# Shaping a nanobody against an acyl carrier protein

A leucine on a loop, with an aspartate close by on either side, marks this site on an acyl carrier protein from Eubacteriales. The binder is a nanobody, numbered sequentially rather than by an antibody scheme. All structures and changes in binding here come from computation, not measurement.

Target: MALLQLTCNIYGIRMNTVDERLKTIILSTMRIGIDLEDIEEETDLINDLLFDSIQVLRLISRIEEEFAITIENEDSLVELVQNYGLLKGFIEKTVTGDSRC

Starting nanobody: QVQLVESGGGLVQAGGSLRLSCAASGFTFSSNVMAWYRQAPGKEREWVAAIGPRLGVTRYADSVKGRFTISRDNAKNTVYLQMNSLKPEDTAVYYCNVRFTLGPGRYEHYWGQGTQVTVSA

Predicted structure:
Amino acid sequence: MALLQLTCNIYGIRMNTVDERLKTIILSTMRIGIDLEDIEEETDLINDLLFDSIQVLRLISRIEEEFAITIENEDSLVELVQNYGLLKGFIEKTVTGDSRC
Amino acid sequence: QVQLVESGGGLVQAGGSLRLSCAASGFTFSSNVMAWYRQAPGKEREWVAAIGPRLGVTRYADSVKGRFTISRDNAKNTVYLQMNSLKPEDTAVYYCNVRFTLGPGRYEHYWGQGTQVTVSA
């Protein structure tokens, strides 16, 4: 217990944030001519980034794999893809316990 | 009232170029996906290109990729389709389209009257 805490604290190992990891998944799901910085909290993946239904399903699959979660209701996630900040917040809440690493 | 008015169609020889314009009014142009569709004689209307409102992300049908460029000017409420290296197969009525998102998986589309493009050999 204490050794794991020390290892995380001492090395300061920085895993990419949910924000960074999620944006990477979004851009890898389709080839689009924007950078990570262009994705903002209000970004609508369907209307701004032109994701189609196949790409949304692919995105969901990649999110499940990357964050080790199971999404049981695809309909609710479709609403979240129309607002990046809400999508990110959903993932952060779902993967968060009080992990300090 | 949503209005979409296409212009710039005409007769052109294969290998030539045309630029279509679509003047839009009656909605918040800068907030909506704009697209071009086309319909050749005896065929169903098909999607050609789309452009997003804020980031300018574009998508193209495979048949026009590399030859057509969609763009928009939010200050003029106008969407454009630059068509290069035209082929006889591009002959069609071209329609401007706006898409409204009414809810998850629910869209409403509005169309212009279309502009004829004819590409001769």

That leucine is target L50, contacted by binder V33 in CDR1 and V57 and R59 in CDR2. The starting design is the first lead.

## Variant 1

Q: What do R59H in CDR2 and P104N in CDR3 do?

A: Predicted binding is sharply reduced, and no reliable pose emerges. R59 hydrogen-bonds to the target's L50 backbone and Q55 and forms a salt bridge with its D52. Shorter, mostly neutral histidine probably cannot do all this, though replacing P104, which rests on target V78 and E79, may also matter.

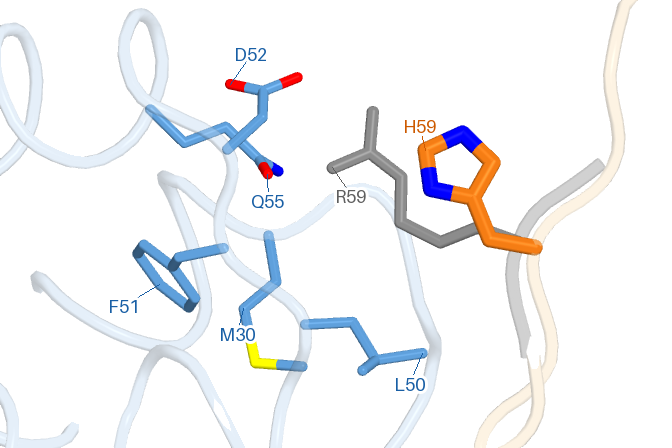
R59H near target L50, D52 and Q55, with the old side chain gray, the new one orange and target residues blue. These views use one predicted model apiece and draw its polar contacts as dashes; the discussion ignores those that don't recur across predictions.

## Variant 2

Q: How do G52A and R59K in CDR2 fare with L102I in CDR3?

A: Predicted binding is improved, and this becomes the current lead. Alanine's methyl group packs against target D48 and L50, which glycine only grazed. Lysine, also long and positive, keeps arginine's contacts. Position 102 makes no lasting contact either way, while binder L55 gains target D38. Closer packing is a plausible cause, but no mutation is isolated.

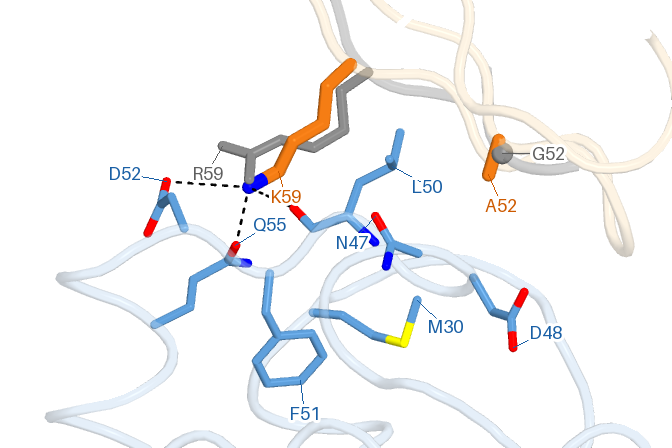
R59K and G52A with target D48, L50, D52 and Q55.

## Variant 3

Q: What follows from V33L in CDR1 and I51M in CDR2?

A: A large reduction in predicted binding follows, without a dependable pose. V33 lies against target N47 and L50, where leucine may be too long. I51 hardly meets the target, but methionine could disturb the nanobody itself.

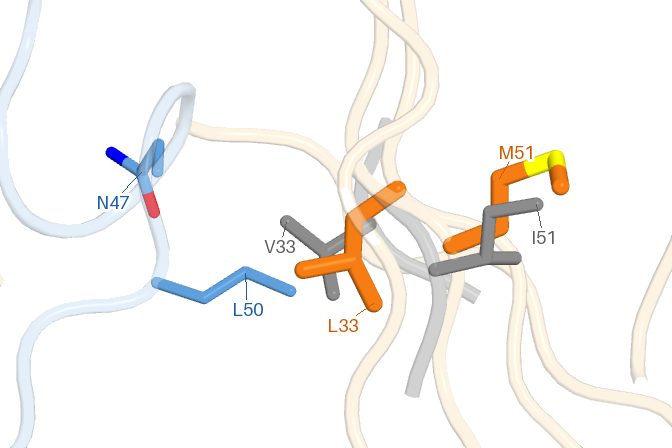
V33L and I51M with target N47 and L50.

## Variant 4

Q: What about A52P and V57I, both in CDR2?

A: Predicted binding is greatly reduced, and the pose becomes uncertain. Both original residues touch target L50, with V57 also meeting its I32 and L49. Proline's rigid ring or isoleucine's extra carbon could upset that fit.

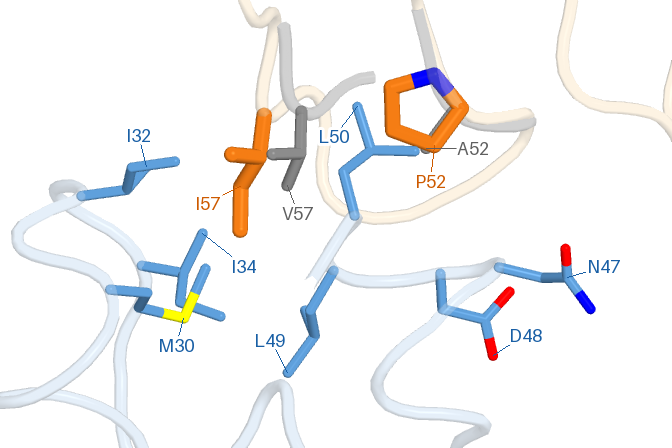
V57I and A52P, overlaid on the earlier design's pose, near target I32, D48, L49 and L50.

## Variant 5

Q: How does L55K in CDR2 combine with P104Y in CDR3?

A: The pair reduces predicted binding. Lysine forms salt bridges with target D38 and E40 but gives up leucine's contact with target I34. Tyrosine extends from target E79 to V78 and Q82. Exposed salt bridges may not repay lost hydrophobic packing, or the loop may miss proline's stiffness.

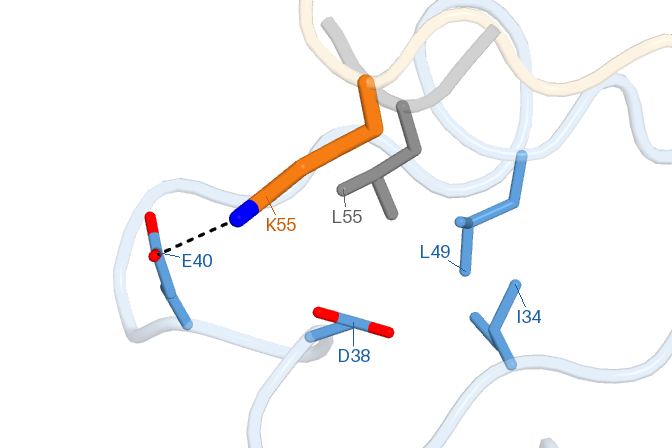
L55K with target I34, D38 and E40.

## Variant 6

Q: What happens with I51V and P53Q in CDR2?

A: With predicted binding improved, this variant becomes the current lead. Neither new residue touches the target consistently. Binder S31 gains a hydrogen bond to target D48, and binder T101 switches its bond from target N47 to Q82. The benefit seems indirect, perhaps from loops settling differently.

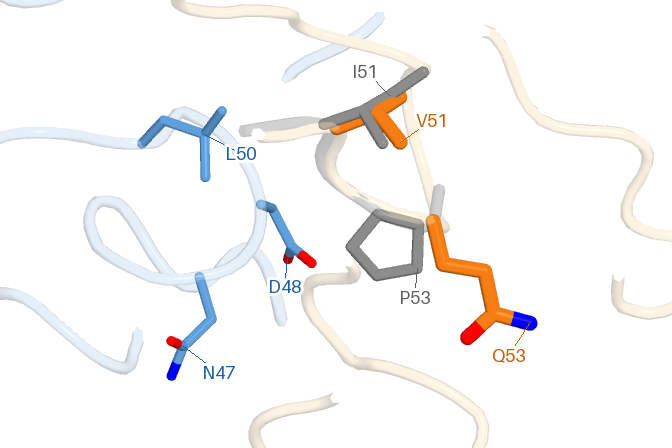
P53Q and I51V near target N47, D48 and L50.

## Variant 7

Q: What is the effect of R54G in CDR2 with G103A in CDR3?

A: Predicted binding is strongly reduced. Glycine loses arginine's packing and salt bridge with target D48, and A103 makes no lasting contact. Binder Q53 now hydrogen-bonds to target D48, but the recent S31 and T101 bonds vanish. Losing a positive charge beside this acidic patch is the likeliest cause.

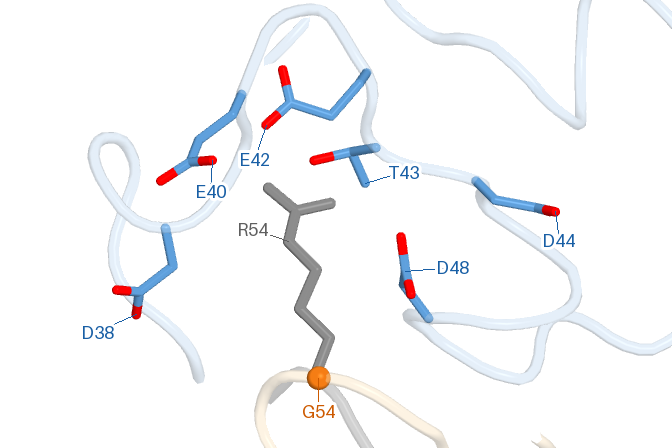
R54G with target D48 and its acidic neighbours D38, E40, E42 and D44.

## Variant 8

Q: And R54N together with P104Y?

A: Again, predicted binding is greatly reduced. Asparagine packs against target D48 and hydrogen-bonds to it, but carries no charge. Tyrosine adds target V78, and binder Q53 gains bonds as S31 and T101 lose theirs. Both replacements of R54 suggest that its charge matters, although neither is tested alone.

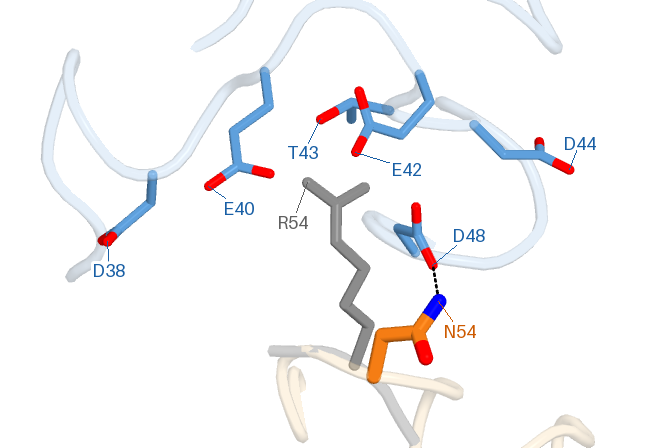
R54N near target D38, D44 and D48.

## Variant 9

Q: How do the CDR3 mutations G105Q and Y107H fare?

A: They leave predicted binding much reduced. Glutamine touches target V78, but glycine's backbone hydrogen bond to target Q82 disappears. Histidine loses tyrosine's faint contacts with target I46, N47 and Q82. The loop may need a backbone shape that glycine adopts most easily.

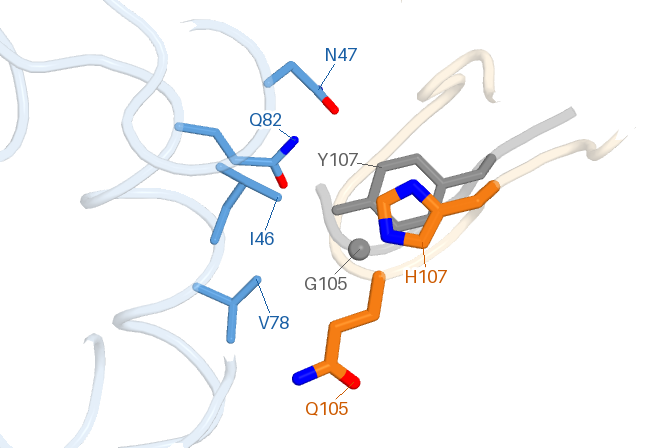
G105Q and Y107H with target I46, N47, V78 and Q82.

## Variant 10

Q: What comes of V51I in CDR2 and T101V in CDR3?

A: Predicted binding is improved, giving a new current lead. The restored I51 stays clear of the target. Valine, shaped like threonine but without its hydroxyl, trades the bond to target Q82 for packing on target N47. Binder Y107 now packs and hydrogen-bonds there too, which may outweigh the loss of binder S31's bond to target D48.

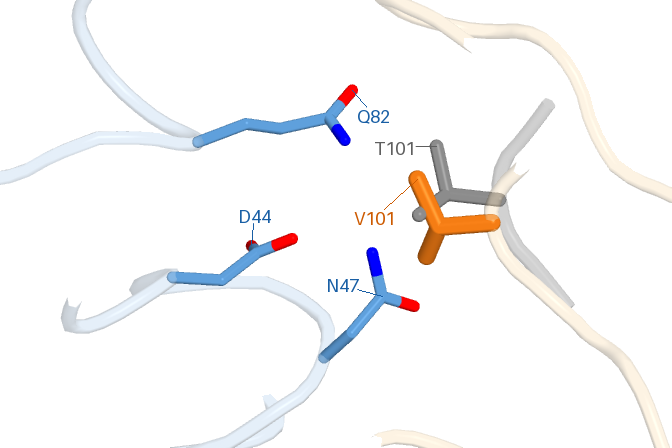
T101V with target D44, N47 and Q82.

## Variant 11

Q: What do L55M in CDR2 and V101L and G105L in CDR3 do?

A: Together they sharply reduce predicted binding. Methionine adds target D48 and L49, but L101 leaves target N47 for Q82, and L105 exchanges the backbone bond to target Q82 for contact with V78. Binder P104 and Y107 lose packing as well, suggesting that the bulkier residues displace CDR3.

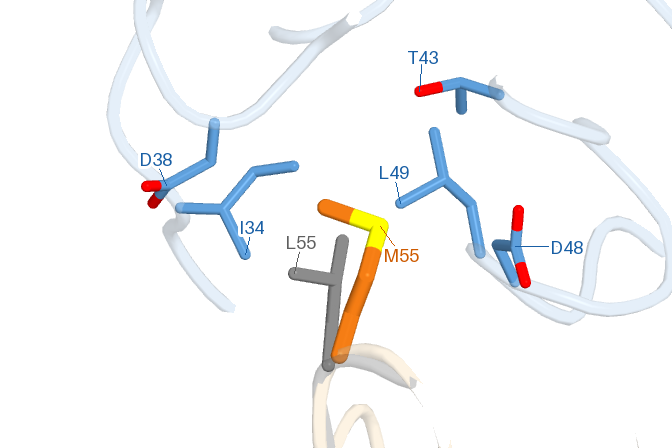
L55M with target D38, D48 and L49.

## Variant 12

Q: How about K59S in CDR2 with Y107D in CDR3?

A: Predicted binding is reduced, and the nanobody shifts position. Serine is too short to keep lysine's bonds to target L50, D52 and Q55. Aspartate bonds to target S53 instead of N47, while binder R54, L55 and V57 each lose a packing contact. The new arrangement apparently cannot make up for these losses.

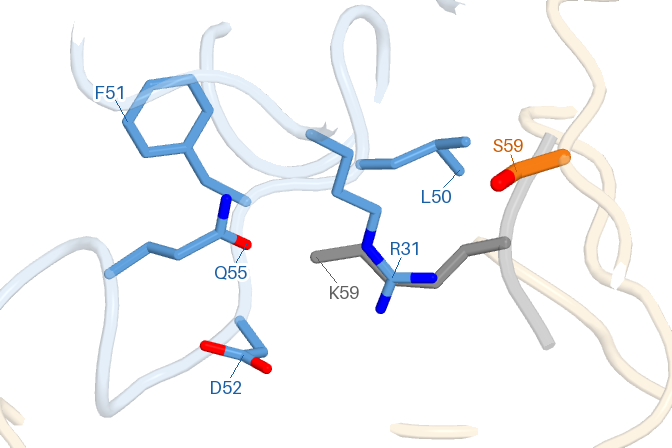
K59S with target R31, L50, D52 and Q55.

## Variant 13

Q: What results from V57I in CDR2 with G103S and Y107L in CDR3?

A: The result is greatly reduced predicted binding. Isoleucine adds target I32 to valine's contacts, and S103 has no stable partner. Leucine cannot replace tyrosine's hydrogen bond and only brushes target N47. That loss is a plausible cause, though the other mutations may contribute.

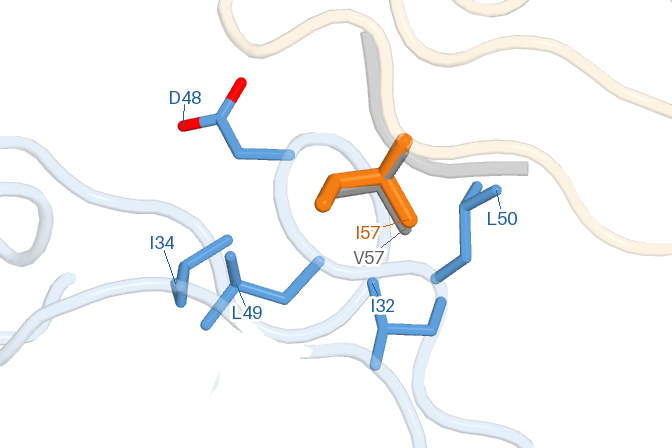
V57I with target I32, L49 and L50.

## Variant 14

Q: What happens with V33K in CDR1 and R99T and P104D in CDR3?

A: Predicted binding is heavily reduced, with no trustworthy pose. Lysine brings a long, charged chain where valine meets target L50, threonine probably cannot reach arginine's partner, target N47, and aspartate may repel target E79. Any of these could be responsible.

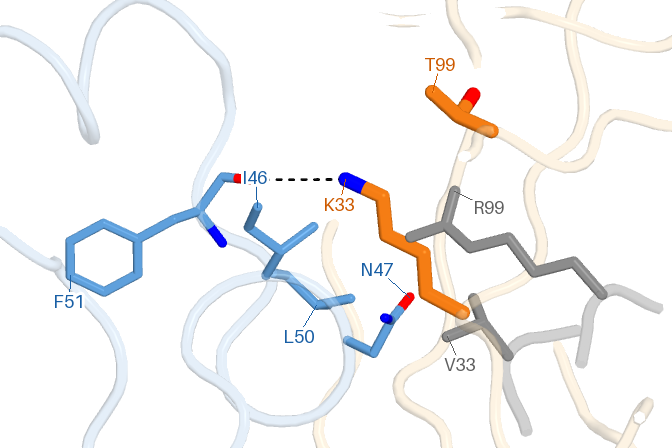
V33K and R99T with target N47 and L50.

## Variant 15

Q: How does the CDR2 pair I51V and A52E perform?

A: Predicted binding is far reduced, and no convincing pose is found. Since V51 appears in an earlier lead, glutamate is the stronger suspect. It puts bulk and negative charge where alanine fits against target D48 and L50.

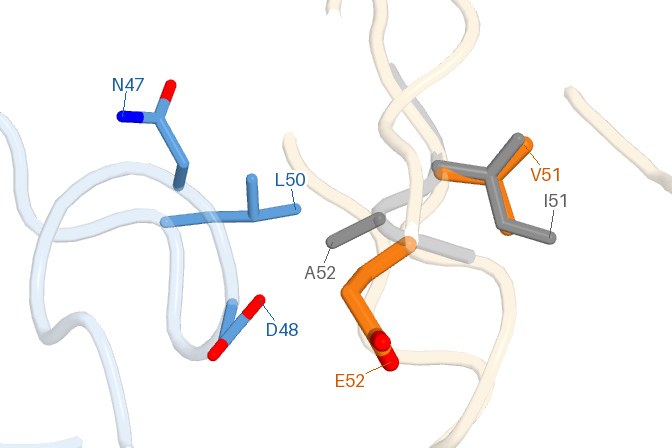
A52E and I51V with target N47, D48 and L50.

## Variant 16

Q: What about A50V and V57T in CDR2?

A: These mutations greatly reduce predicted binding. Binder V50 gains packing on target L50. Threonine keeps valine's contacts, adds target I32 and bonds to the target's D48 backbone, while binder Y107 loses its bond to target N47. These contacts do not readily explain so large a drop.

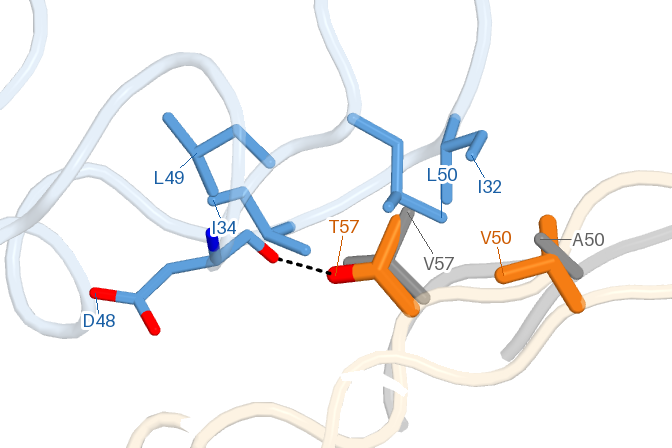
V57T and A50V with target I32, D48, L49 and L50.

## Variant 17

Q: What do I51E and A52I in CDR2 do alongside Y107R in CDR3?

A: Predicted binding is steeply reduced, leaving no reliable pose. Isoleucine may crowd target D48 and L50, glutamate may bury a charge within the nanobody, and arginine removes the ring that lies against target N47. Their effects cannot be separated.

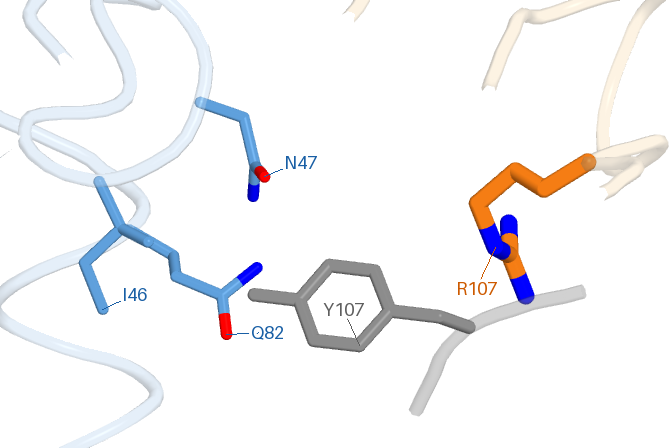
Y107R, overlaid on the earlier design's pose, near target I46, N47 and Q82.

## What this target wants

Variant 10 is the best design, carrying G52A, P53Q, R59K, T101V and L102I. Its predicted binding is greatly improved over the start, and its interface is modelled with confidence.

Final nanobody: QVQLVESGGGLVQAGGSLRLSCAASGFTFSSNVMAWYRQAPGKEREWVAAIAQRLGVTKYADSVKGRFTISRDNAKNTVYLQMNSLKPEDTAVYYCNVRFVIGPGRYEHYWGQGTQVTVSA

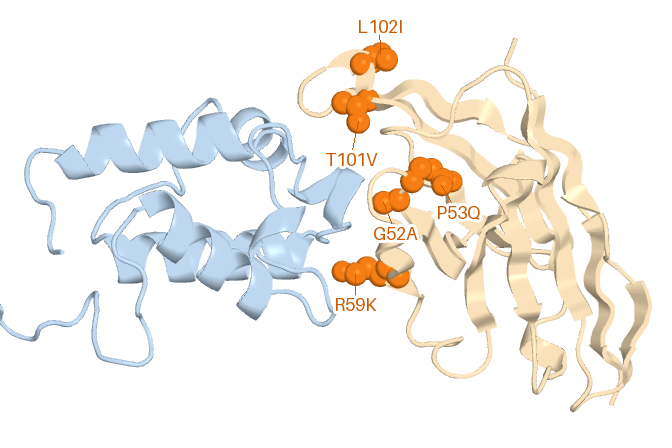
The final complex, target pale blue and binder pale orange, with side chains that differ from the start as orange spheres.

Because mutations arrive in groups, preferences at single positions remain inferences. Around target L50, the predictions favor compact, nonpolar binder residues: V33, A52 and V57, with L55 nearby against target D38. They favor long, positive side chains facing the flanking aspartates, with binder R54 at target D48 and K59 at target D52.

In CDR3, they favor surrounding target N47 with packing from V101 and Y107 and hydrogen bonds from R99 and Y107. Binder P104 rests on target E79, and G105 offers its backbone to target Q82.

The predictions disfavor added bulk at binder positions 33, 52 and 105, loss of charge at 54 or 59, and replacement of V57, P104 or Y107. Extra contacts alone do not ensure better predicted binding.